# Interface edits in a minibinder against an Arthrodermataceae nucleotidyltransferase

A phenylalanine marks the site on this nucleotidyltransferase from Arthrodermataceae. It belongs to a largely nonpolar helical patch beside a charged loop. Every structure and binding outcome described here comes from computational prediction, not from measurement.

Target sequence: MDRRTLTIEEMQKGLAELDSAMGENEMIYAFSPITVISPGGFLAVSYLKSRETTEDIDIIIDPQWTGDKDIIPALRSLFIAVGDKLELGEKWMNDDVSLFLTQSARQQLFDAAGEQNIVLYDGPNLKVLGAPLEWGLESKLRRIDSKPHHPKVATDIQDILVILKLLTDRNKGPLDRRRVRESNLNGFDILPSEQTLNRVADAYREKYGEEAFC

Starting binder, 71 residues: DRERLEARLEELQAIVRNEHRPRKRALRNRIKETGDEAEAARLEAELAEVAAENGPVLAQIKEVKEAIKRQ

Computed backbone of the complex, before any changes:
């Protein structure tokens, strides 16, 4: 059996409950609204609409709070408390992805998410922005490249095709293939293979009848 | 009016951001570094004094934010 997955309705209810709880915490409320960005399945379910459920809401908290010994522990405690109260699981919302990003990379992603301005949730105490689509593209390409036969590759490809359609529409044409491959937005210097890019390019052409890359 | 309330909010937030939080951080670091129990106790007392200054400012921030909402 698969792990607990969350629908958009469950995620929205969780975010509303979290927002309310944040307003009751005096230190958090003093600096609310707190902004986070969400790269993973929540973006896919809520904005891309490329799938119906996801396992969790991954987030990156505004880097101005990195290392804060009052606000960060309080937020993490509220994530757990809301997950318990609504039976969503303790990890329904978490900032674990930040462990794999440098502070500089987090700041750049946060600034780009602000400029992109895809708003996934906007309450009095909590604002959730979608991660930059380019970052999501890179992350999924790397995952396909590392485990090309994993059952979840089909889901990643579905997400990628919608992301590519949005990016090519914004660009008013195909994307520069070399720049996409070499963007290194997560900062790990691990590039997807040409084979993975070919696979995605072929899927895109089949679905949309046009080229994703130039 | 709303503009005056927002300016007051920024003023209060600056006290927390620029005075209370750096003082708490510095005291917490010194407490970690000392091997002297008497110094640790004195530093803990200083940290409690900062918390006592911080609490009323947080309450004022809450009041100002509620007033802004009523605008």
């Amino acid at each position: 059996m698969d792990r607990r997955t969350l629908t958009i309705e469950e995620m929205q209810k969780g975010l509303a409950e979290l927002d309310s709880a944040m307003g009751e915490n005096e230190m958090i409320y003093a600096f609310s609204p707190i902004t986070v960005i969400s790269p993973g399945g929540f973006l896919a379910v809520s904005y891309l609409k490329s799938r119906e459920t996801t396992e969790d809401i991954d987030i990156i908290i505004d880097p101005q709070w990195t290392g804060d010994k009052d606000i960060i522990p309080a937020l993490r405690s509220l994530f757990i408390a809301v997950g318990d109260k609504l039976e969503l699981g303790e990890k329904w919302m978490n900032d674990d992805v930040s462990l794999f990003l440098t502070q500089s990379a987090r700041q750049q992603l946060f600034d780009a998410a602000g400029e992109q301005n895809i708003v996934l949730y906007d309450g009095p105490n909590l604002k959730v922005l979608g991660a930059p689509l380019e970052w999501g593209l890179e992350s999924k390409l790397r995952r396909i490249d590392s485990k090309p036969h994993h059952p979840k590759v089909a889901t990643d490809i579905q997400d990628i095709l919608v992301i590519l359609k949005l990016l090519t529409d914004r660009n008013k044409g195909p994307l520069d293939r070399r720049r996409v491959r070499e963007s290194n937005l997560n900062g790990f210097d691990i590039l997807p293979s040409e084979q993975t890019l070919n696979r995605v390019a072929d899927a895109y052409r089949e679905k949309y009848g046009e080229e994703a890359f130039c | 009016d709303r503009e005056r309330l927002e300016a007051r909010l920024e003023e209060l937030q600056a006290i927390v951001r620029n005075e209370h939080r750096p003082r708490k951080r510095a005291l917490r670091n010194r407490i970690k570094e000392t091997g002297d129990e008497a110094e640790a106790a004195r530093l803990e007392a200083e940290l409690a004094e900062v918390a006592a200054e911080n609490g009323p400012v947080l309450a004022q921030i809450k009041e100002v934010k509620e007033a802004i909402k009523r605008q």

From helix 1 of the binder, Gln13 and Val16 lie against target Phe31, while Arg21, Lys24 and Arg28 pair with the loop's aspartates. Helix 2 meets the target between Glu26 and Ser32. All edits are in the binder, and each mutant is made from the best design so far and compared with it.

## 1. p.Leu58Gln/p.Lys69Met

With p.Leu58Gln/p.Lys69Met, predicted binding is much weaker than for the starting design, and no reliable pose emerges. On helix 2, Leu58 originally rests against target Glu26 and Met27, while binder Lys69 only grazes target Tyr29. A polar amide may suit the methionine surface poorly, although the edits are not tested separately.

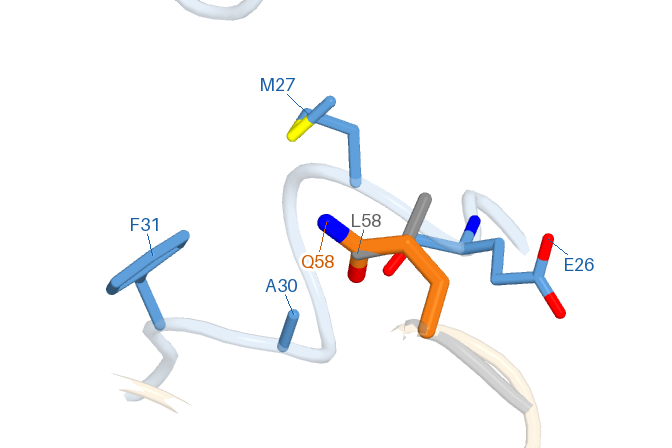
The p.Leu58Gln edit overlaid on the earlier pose, with the old side chain gray, the new one orange, and target Glu26, Met27, Ala30 and Phe31 blue. The close-ups each come from a single predicted structure, whose polar contacts are dashed; the discussion ignores those that don't recur across predictions.

## 2. p.Lys32Gln/p.Glu66Lys

The edits p.Lys32Gln/p.Glu66Lys leave predicted binding about the same. The first removes a positive charge near target Lys69, and the second gives up a hydrogen bond to target Tyr29. Neither new residue makes a lasting contact, though binder Val16 now reaches target Met27. These effects may be small or may cancel, and the starting design stays.

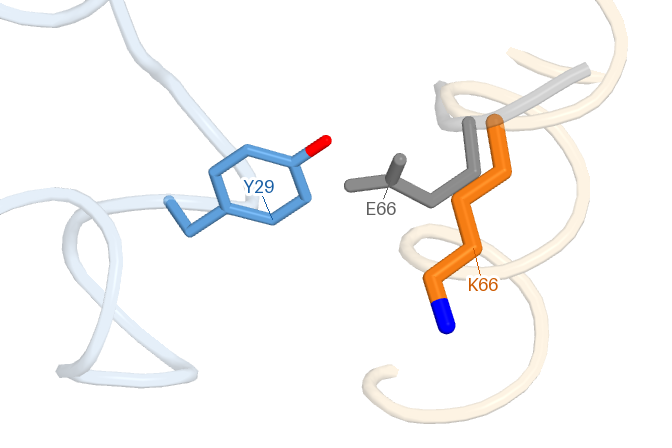
The p.Glu66Lys edit beside target Tyr29.

## 3. p.Arg28His/p.Lys62Met

For p.Arg28His/p.Lys62Met, predicted binding is far weaker. Beforehand, binder Arg28 forms a salt bridge with target Asp70, and binder Lys62 lies along target Tyr29. Losing positive charge near an acidic surface could be costly, but the mutant's placement is too uncertain to show this.

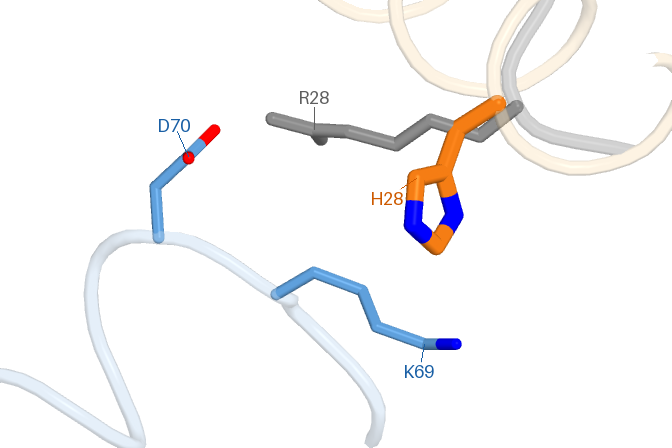
The p.Arg28His edit superimposed on the earlier pose, with target Lys69 and Asp70.

## 4. p.Arg17Met/p.Arg21Phe

The p.Arg17Met/p.Arg21Phe mutant has stronger predicted binding and becomes the best design so far. On helix 1, Arg17 scarcely reaches target Phe31, whereas Met17 settles against target Phe31 and Trp65. Position 21 trades its contact with target Trp65 and its salt bridge to Asp68 for packing against target Met27, Phe31, Asp70 and Ile71. Binder Arg25 also gains contact with target Lys69. Together, the nonpolar side chains probably cover this hydrophobic patch better than arginines can.

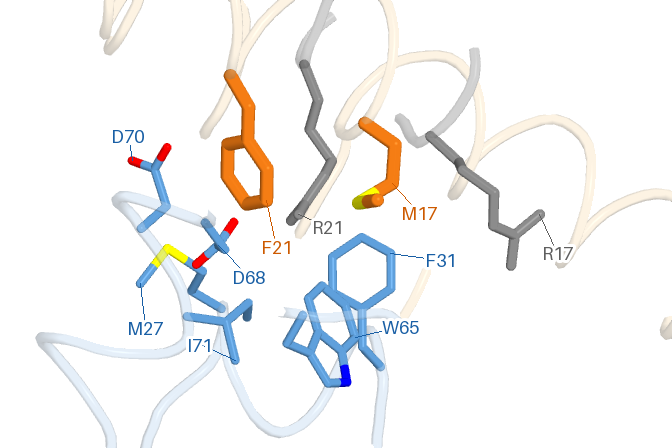
The p.Arg17Met/p.Arg21Phe edits among target Met27, Phe31, Trp65, Asp68, Asp70 and Ile71.

## 5. p.Met17Leu/p.Phe21Trp

Introducing p.Met17Leu/p.Phe21Trp weakens predicted binding, so Met17 and Phe21 remain. The replacements touch the same target residues as before, but binder Leu58 loses target Met27. A branched leucine or a bulkier indole may fit less well and shift the neighboring helix.

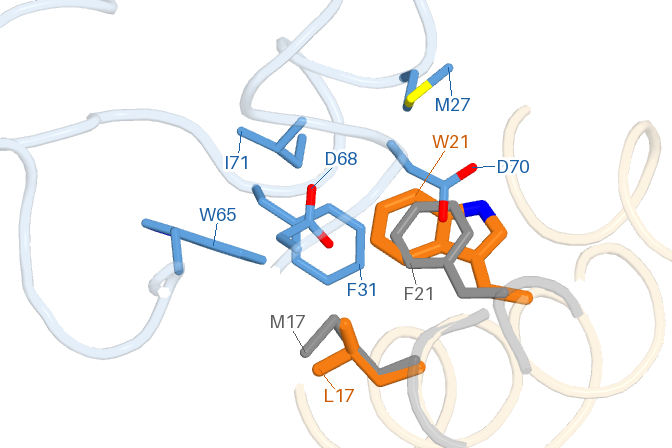
The p.Met17Leu/p.Phe21Trp edits with target Met27, Phe31, Trp65 and Ile71.

## 6. p.Ala59Asp/p.Lys65Arg

After p.Ala59Asp/p.Lys65Arg, predicted binding is much weaker, and the binder cannot be placed with confidence. Binder Lys65 normally lies against target Tyr29 and hydrogen-bonds to the backbone of target Tyr29 and Ser32, as well as to the serine side chain. Arginine's broad guanidinium group may not match that geometry. Alternatively, binder Asp59 may repel target Glu26, which the alanine only brushes.

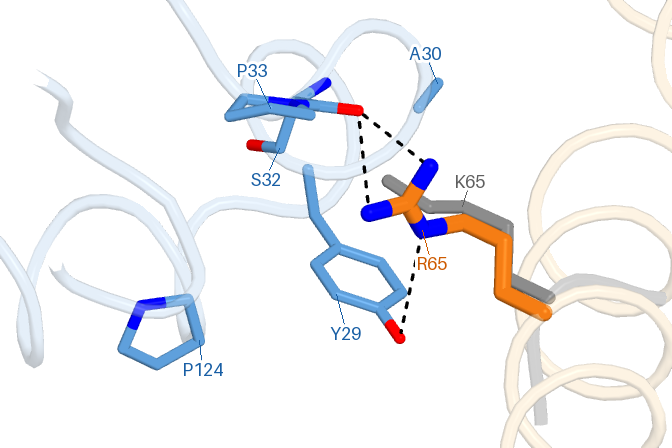
The p.Lys65Arg edit near target Tyr29, Ala30, Ser32 and Pro33.

## 7. p.Ile61Gln/p.Lys62Arg

The pair p.Ile61Gln/p.Lys62Arg gives far weaker predicted binding and no dependable pose. On helix 2, Ile61 covers target Ala30 and Lys62 leans on target Tyr29. Because arginine preserves the charge, a polar glutamine facing the alanine methyl group is a plausible cause, though either edit could contribute.

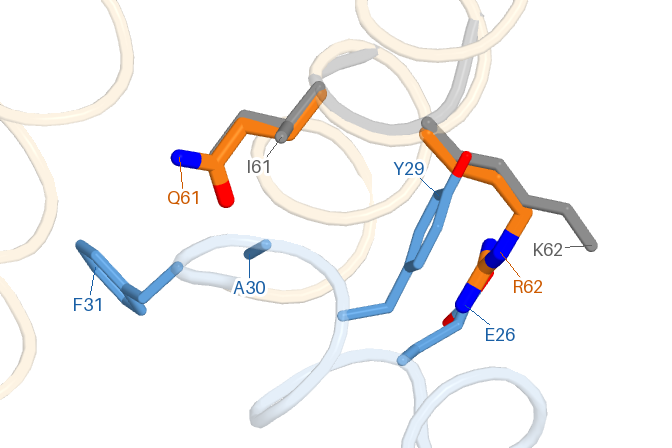
The p.Ile61Gln/p.Lys62Arg edits overlaid on the earlier pose, with target Glu26, Tyr29, Ala30 and Phe31.

## 8. p.Phe21Lys/p.Lys65Met

In the p.Phe21Lys/p.Lys65Met mutant, predicted binding is much weaker. No trustworthy complex is obtained, so any explanation rests on the earlier contacts. A charge replaces the ring beside target Met27, Phe31 and Ile71, and methionine cannot donate lysine's hydrogen bonds to target Tyr29 and Ser32.

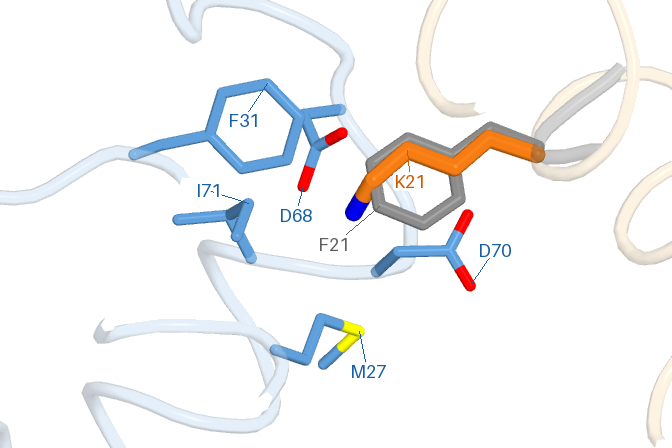
The p.Phe21Lys edit superimposed on the earlier pose, with target Met27, Phe31, Asp70 and Ile71.

## 9. p.Phe21Tyr/p.Glu37Pro/p.Pro56Ala

Combining p.Phe21Tyr/p.Glu37Pro/p.Pro56Ala makes predicted binding stronger, and all three edits carry forward. Binder Tyr21 keeps the ring's contacts and adds a hydrogen bond to the backbone of target Met27, while binder Met17 gains target Ile71. However, binder Lys24 and Arg28 lose their salt bridges to target Asp70, and binder Leu58 leaves target Met27. Positions 37 and 56 have no stable target contact, though removing a proline from within helix 2 may steady it. No single edit can take the credit.

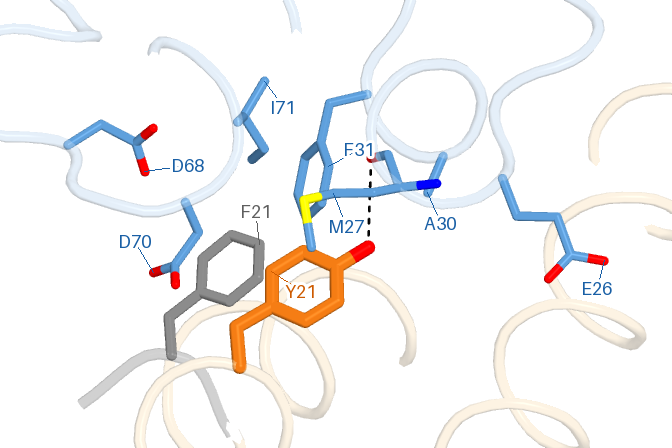
The p.Phe21Tyr edit among target Met27, Ala30, Phe31, Asp70 and Ile71.

## 10. p.Tyr21Phe/p.Asn54Met

With p.Tyr21Phe/p.Asn54Met, predicted binding is stronger, making this the best design so far. Binder Phe21 keeps the packing without tyrosine's hydrogen bond, which therefore appears dispensable. On helix 2, Met54 just reaches target Met27, where asparagine has no lasting contact. Binder Met17 loses target Ile71, but Lys24 and Arg28 again pair with target Asp70, and binder Leu58 returns to target Met27. These restored contacts may explain the gain.

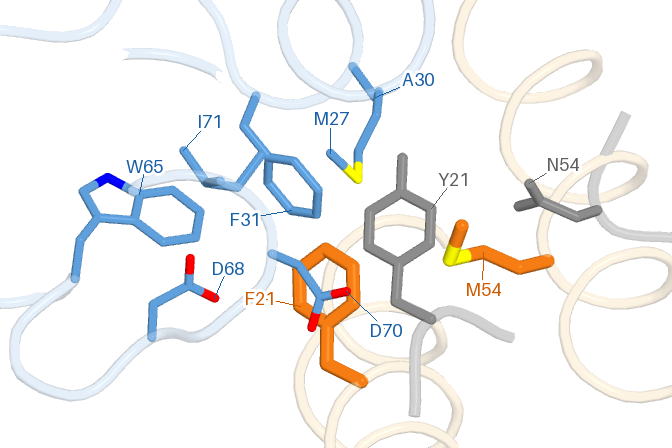
The p.Tyr21Phe/p.Asn54Met edits with target Met27, Phe31, Trp65, Asp70 and Ile71.

## 11. p.Lys65Met/p.Glu66Tyr

The edits p.Lys65Met/p.Glu66Tyr greatly weaken predicted binding. Binder Met65 lies against target Tyr29 and Ala30 but makes none of lysine's hydrogen bonds. Binder Tyr66 merely skims target Tyr29, to which the glutamate hydrogen-bonds. Since mutant 2 tolerates losing Glu66, the missing lysine is the likelier cause.

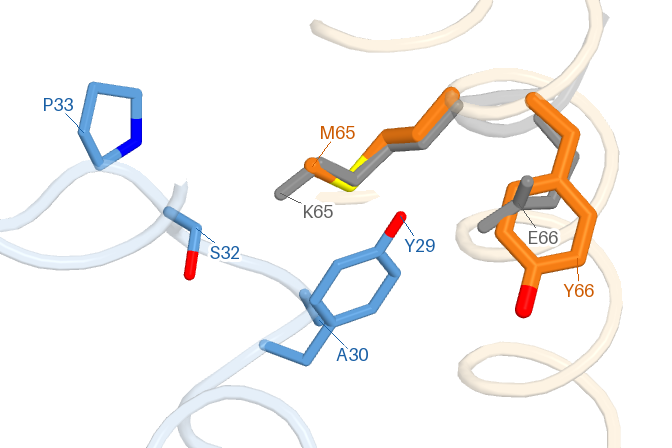
The p.Lys65Met/p.Glu66Tyr edits beside target Tyr29, Ala30, Ser32 and Pro33.

## 12. p.Val16Leu/p.Lys24Arg

For p.Val16Leu/p.Lys24Arg, predicted binding is essentially unchanged, and neither edit is kept. Binder Leu16 covers target Phe31 as valine does, while position 24 exchanges its salt bridge with target Asp70 for contact with target Met27. Binder Met17 loses target Trp65, and binder Arg28 no longer pairs with Asp70. New packing may offset these losses.

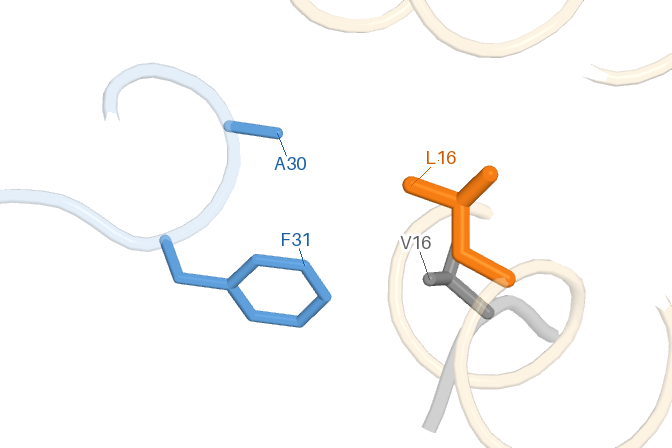
The p.Val16Leu edit beside target Ala30 and Phe31.

## 13. p.Gln13Ala/p.Lys24Glu/p.Lys65Ile

The p.Gln13Ala/p.Lys24Glu/p.Lys65Ile mutant shows far weaker predicted binding, with no convincing pose. Alanine removes a side chain that touches target Phe31 and hydrogen-bonds to the backbone of target Ala30. Binder Glu24 would face target Asp70 with a like charge, and binder Ile65 lacks lysine's amino group. Any of these could contribute.

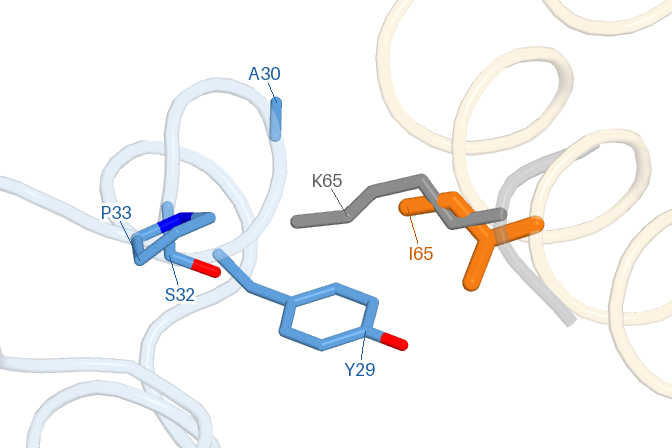
The p.Lys65Ile edit overlaid on the earlier pose, with target Tyr29, Ala30, Ser32 and Pro33.

## 14. p.Leu58Phe/p.Ile61Leu

After p.Leu58Phe/p.Ile61Leu, predicted binding is weaker. Binder Phe58 retains target Glu26 and Met27 and adds Ala30, which binder Leu61 still covers. The salt bridge from binder Arg28 to target Asp70 disappears, but mutant 12 tolerates that loss. The contacts do not clearly explain this result.

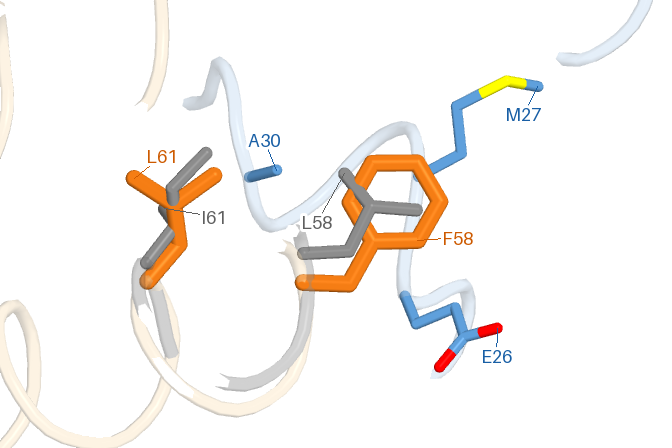
The p.Leu58Phe/p.Ile61Leu edits with target Glu26, Met27 and Ala30.

## 15. p.Arg25Asp/p.Pro37Glu

The pair p.Arg25Asp/p.Pro37Glu strengthens predicted binding, and both edits are kept. On helix 1, Asp25 touches target Lys69 more lightly than arginine does, while binder Arg28 gains a hydrogen bond to that lysine's backbone. Reversing the charge may relieve repulsion near the loop. Position 37 still has no stable target contact, but restoring glutamate could affect the binder's fold.

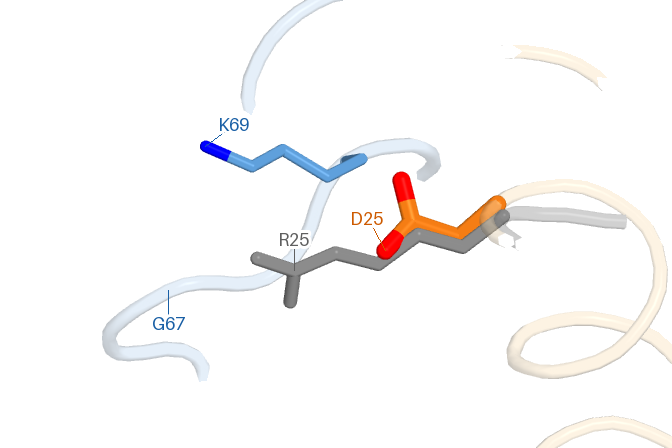
The p.Arg25Asp edit near target Gly67 and Lys69.

## 16. p.Phe21Leu/p.Lys65Ile/p.Glu66Ile

With p.Phe21Leu/p.Lys65Ile/p.Glu66Ile, predicted binding is much weaker. Binder Leu21 keeps target Met27 and Asp70 but misses Phe31 and Ile71. The isoleucines touch target Tyr29, Ile66 only faintly, and the hydrogen bonds from both positions vanish. Binder Val16 gains target Met27, but binder Asp25 approaches the like-charged target Asp70, and binder Arg28 loses its backbone hydrogen bond. Reduced packing and lost polar contacts probably add up.

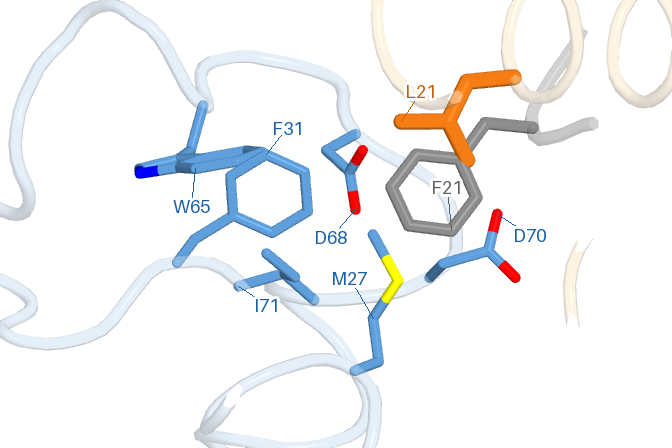
The p.Phe21Leu edit among target Met27, Phe31, Trp65, Asp70 and Ile71.

## 17. p.Asp25Tyr/p.Arg28Lys/p.Lys65Met

Introducing p.Asp25Tyr/p.Arg28Lys/p.Lys65Met leaves predicted binding far weaker. Binder Tyr25 rests on target Lys69, but the shorter Lys28 keeps neither of arginine's links to target Lys69 and Asp70. Binder Met65 again meets target Tyr29 and Ala30 without hydrogen bonds. The added packing apparently cannot replace these polar interactions.

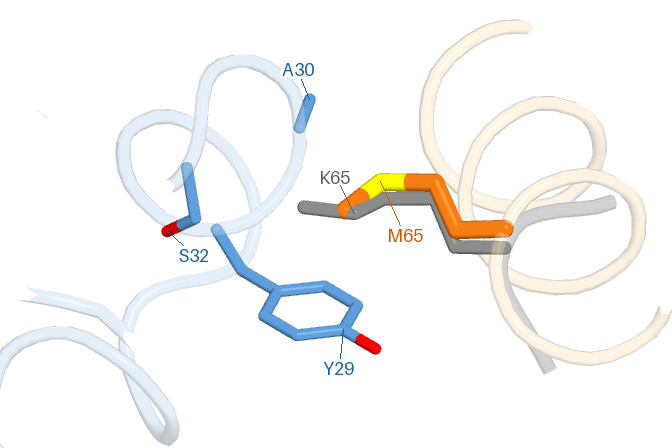
The p.Lys65Met edit beside target Tyr29, Ala30 and Ser32.

## The resulting design

Mutant 15 is the best overall, with a confidently modelled interface and much stronger predicted binding than the start. Its net edits are p.Arg17Met/p.Arg21Phe/p.Arg25Asp/p.Asn54Met/p.Pro56Ala.

Final sequence: DRERLEARLEELQAIVMNEHFPRKDALRNRIKETGDEAEAARLEAELAEVAAEMGAVLAQIKEVKEAIKRQ

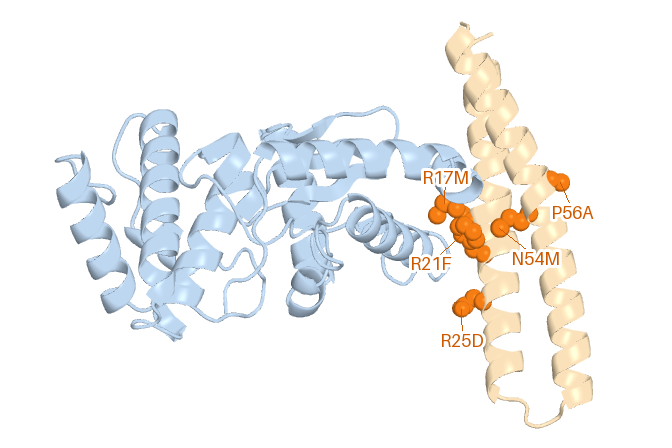
The whole final complex, with the target pale blue, the binder pale orange, and side chains that differ from the start as orange spheres.

## What the predictions favor

On helix 1, the predictions favor methionine at 17 with phenylalanine or tyrosine at 21, together covering target Met27, Phe31, Trp65 and Ile71. Binder Gln13 and a valine or leucine at 16 complete the contact around Phe31. Toward the charged loop, the favored set is binder Lys24, Asp25 and Arg28, although the salt bridges to target Asp70 appear negotiable.

On helix 2, they favor Leu58 over target Met27, Ile61 over target Ala30, and Lys62 reaching target Glu26 and Tyr29. The most consistent signal is binder Lys65, which hydrogen-bonds to target Tyr29 and Ser32. It is never edited alone, but every mutant replacing it has much weaker predicted binding.

With the caution that all edits come in combinations, the predictions argue against glutamine at 58 or 61, against a charged residue, leucine or tryptophan at 21, against histidine or lysine at 28, and against arginine or a nonpolar side chain at 65.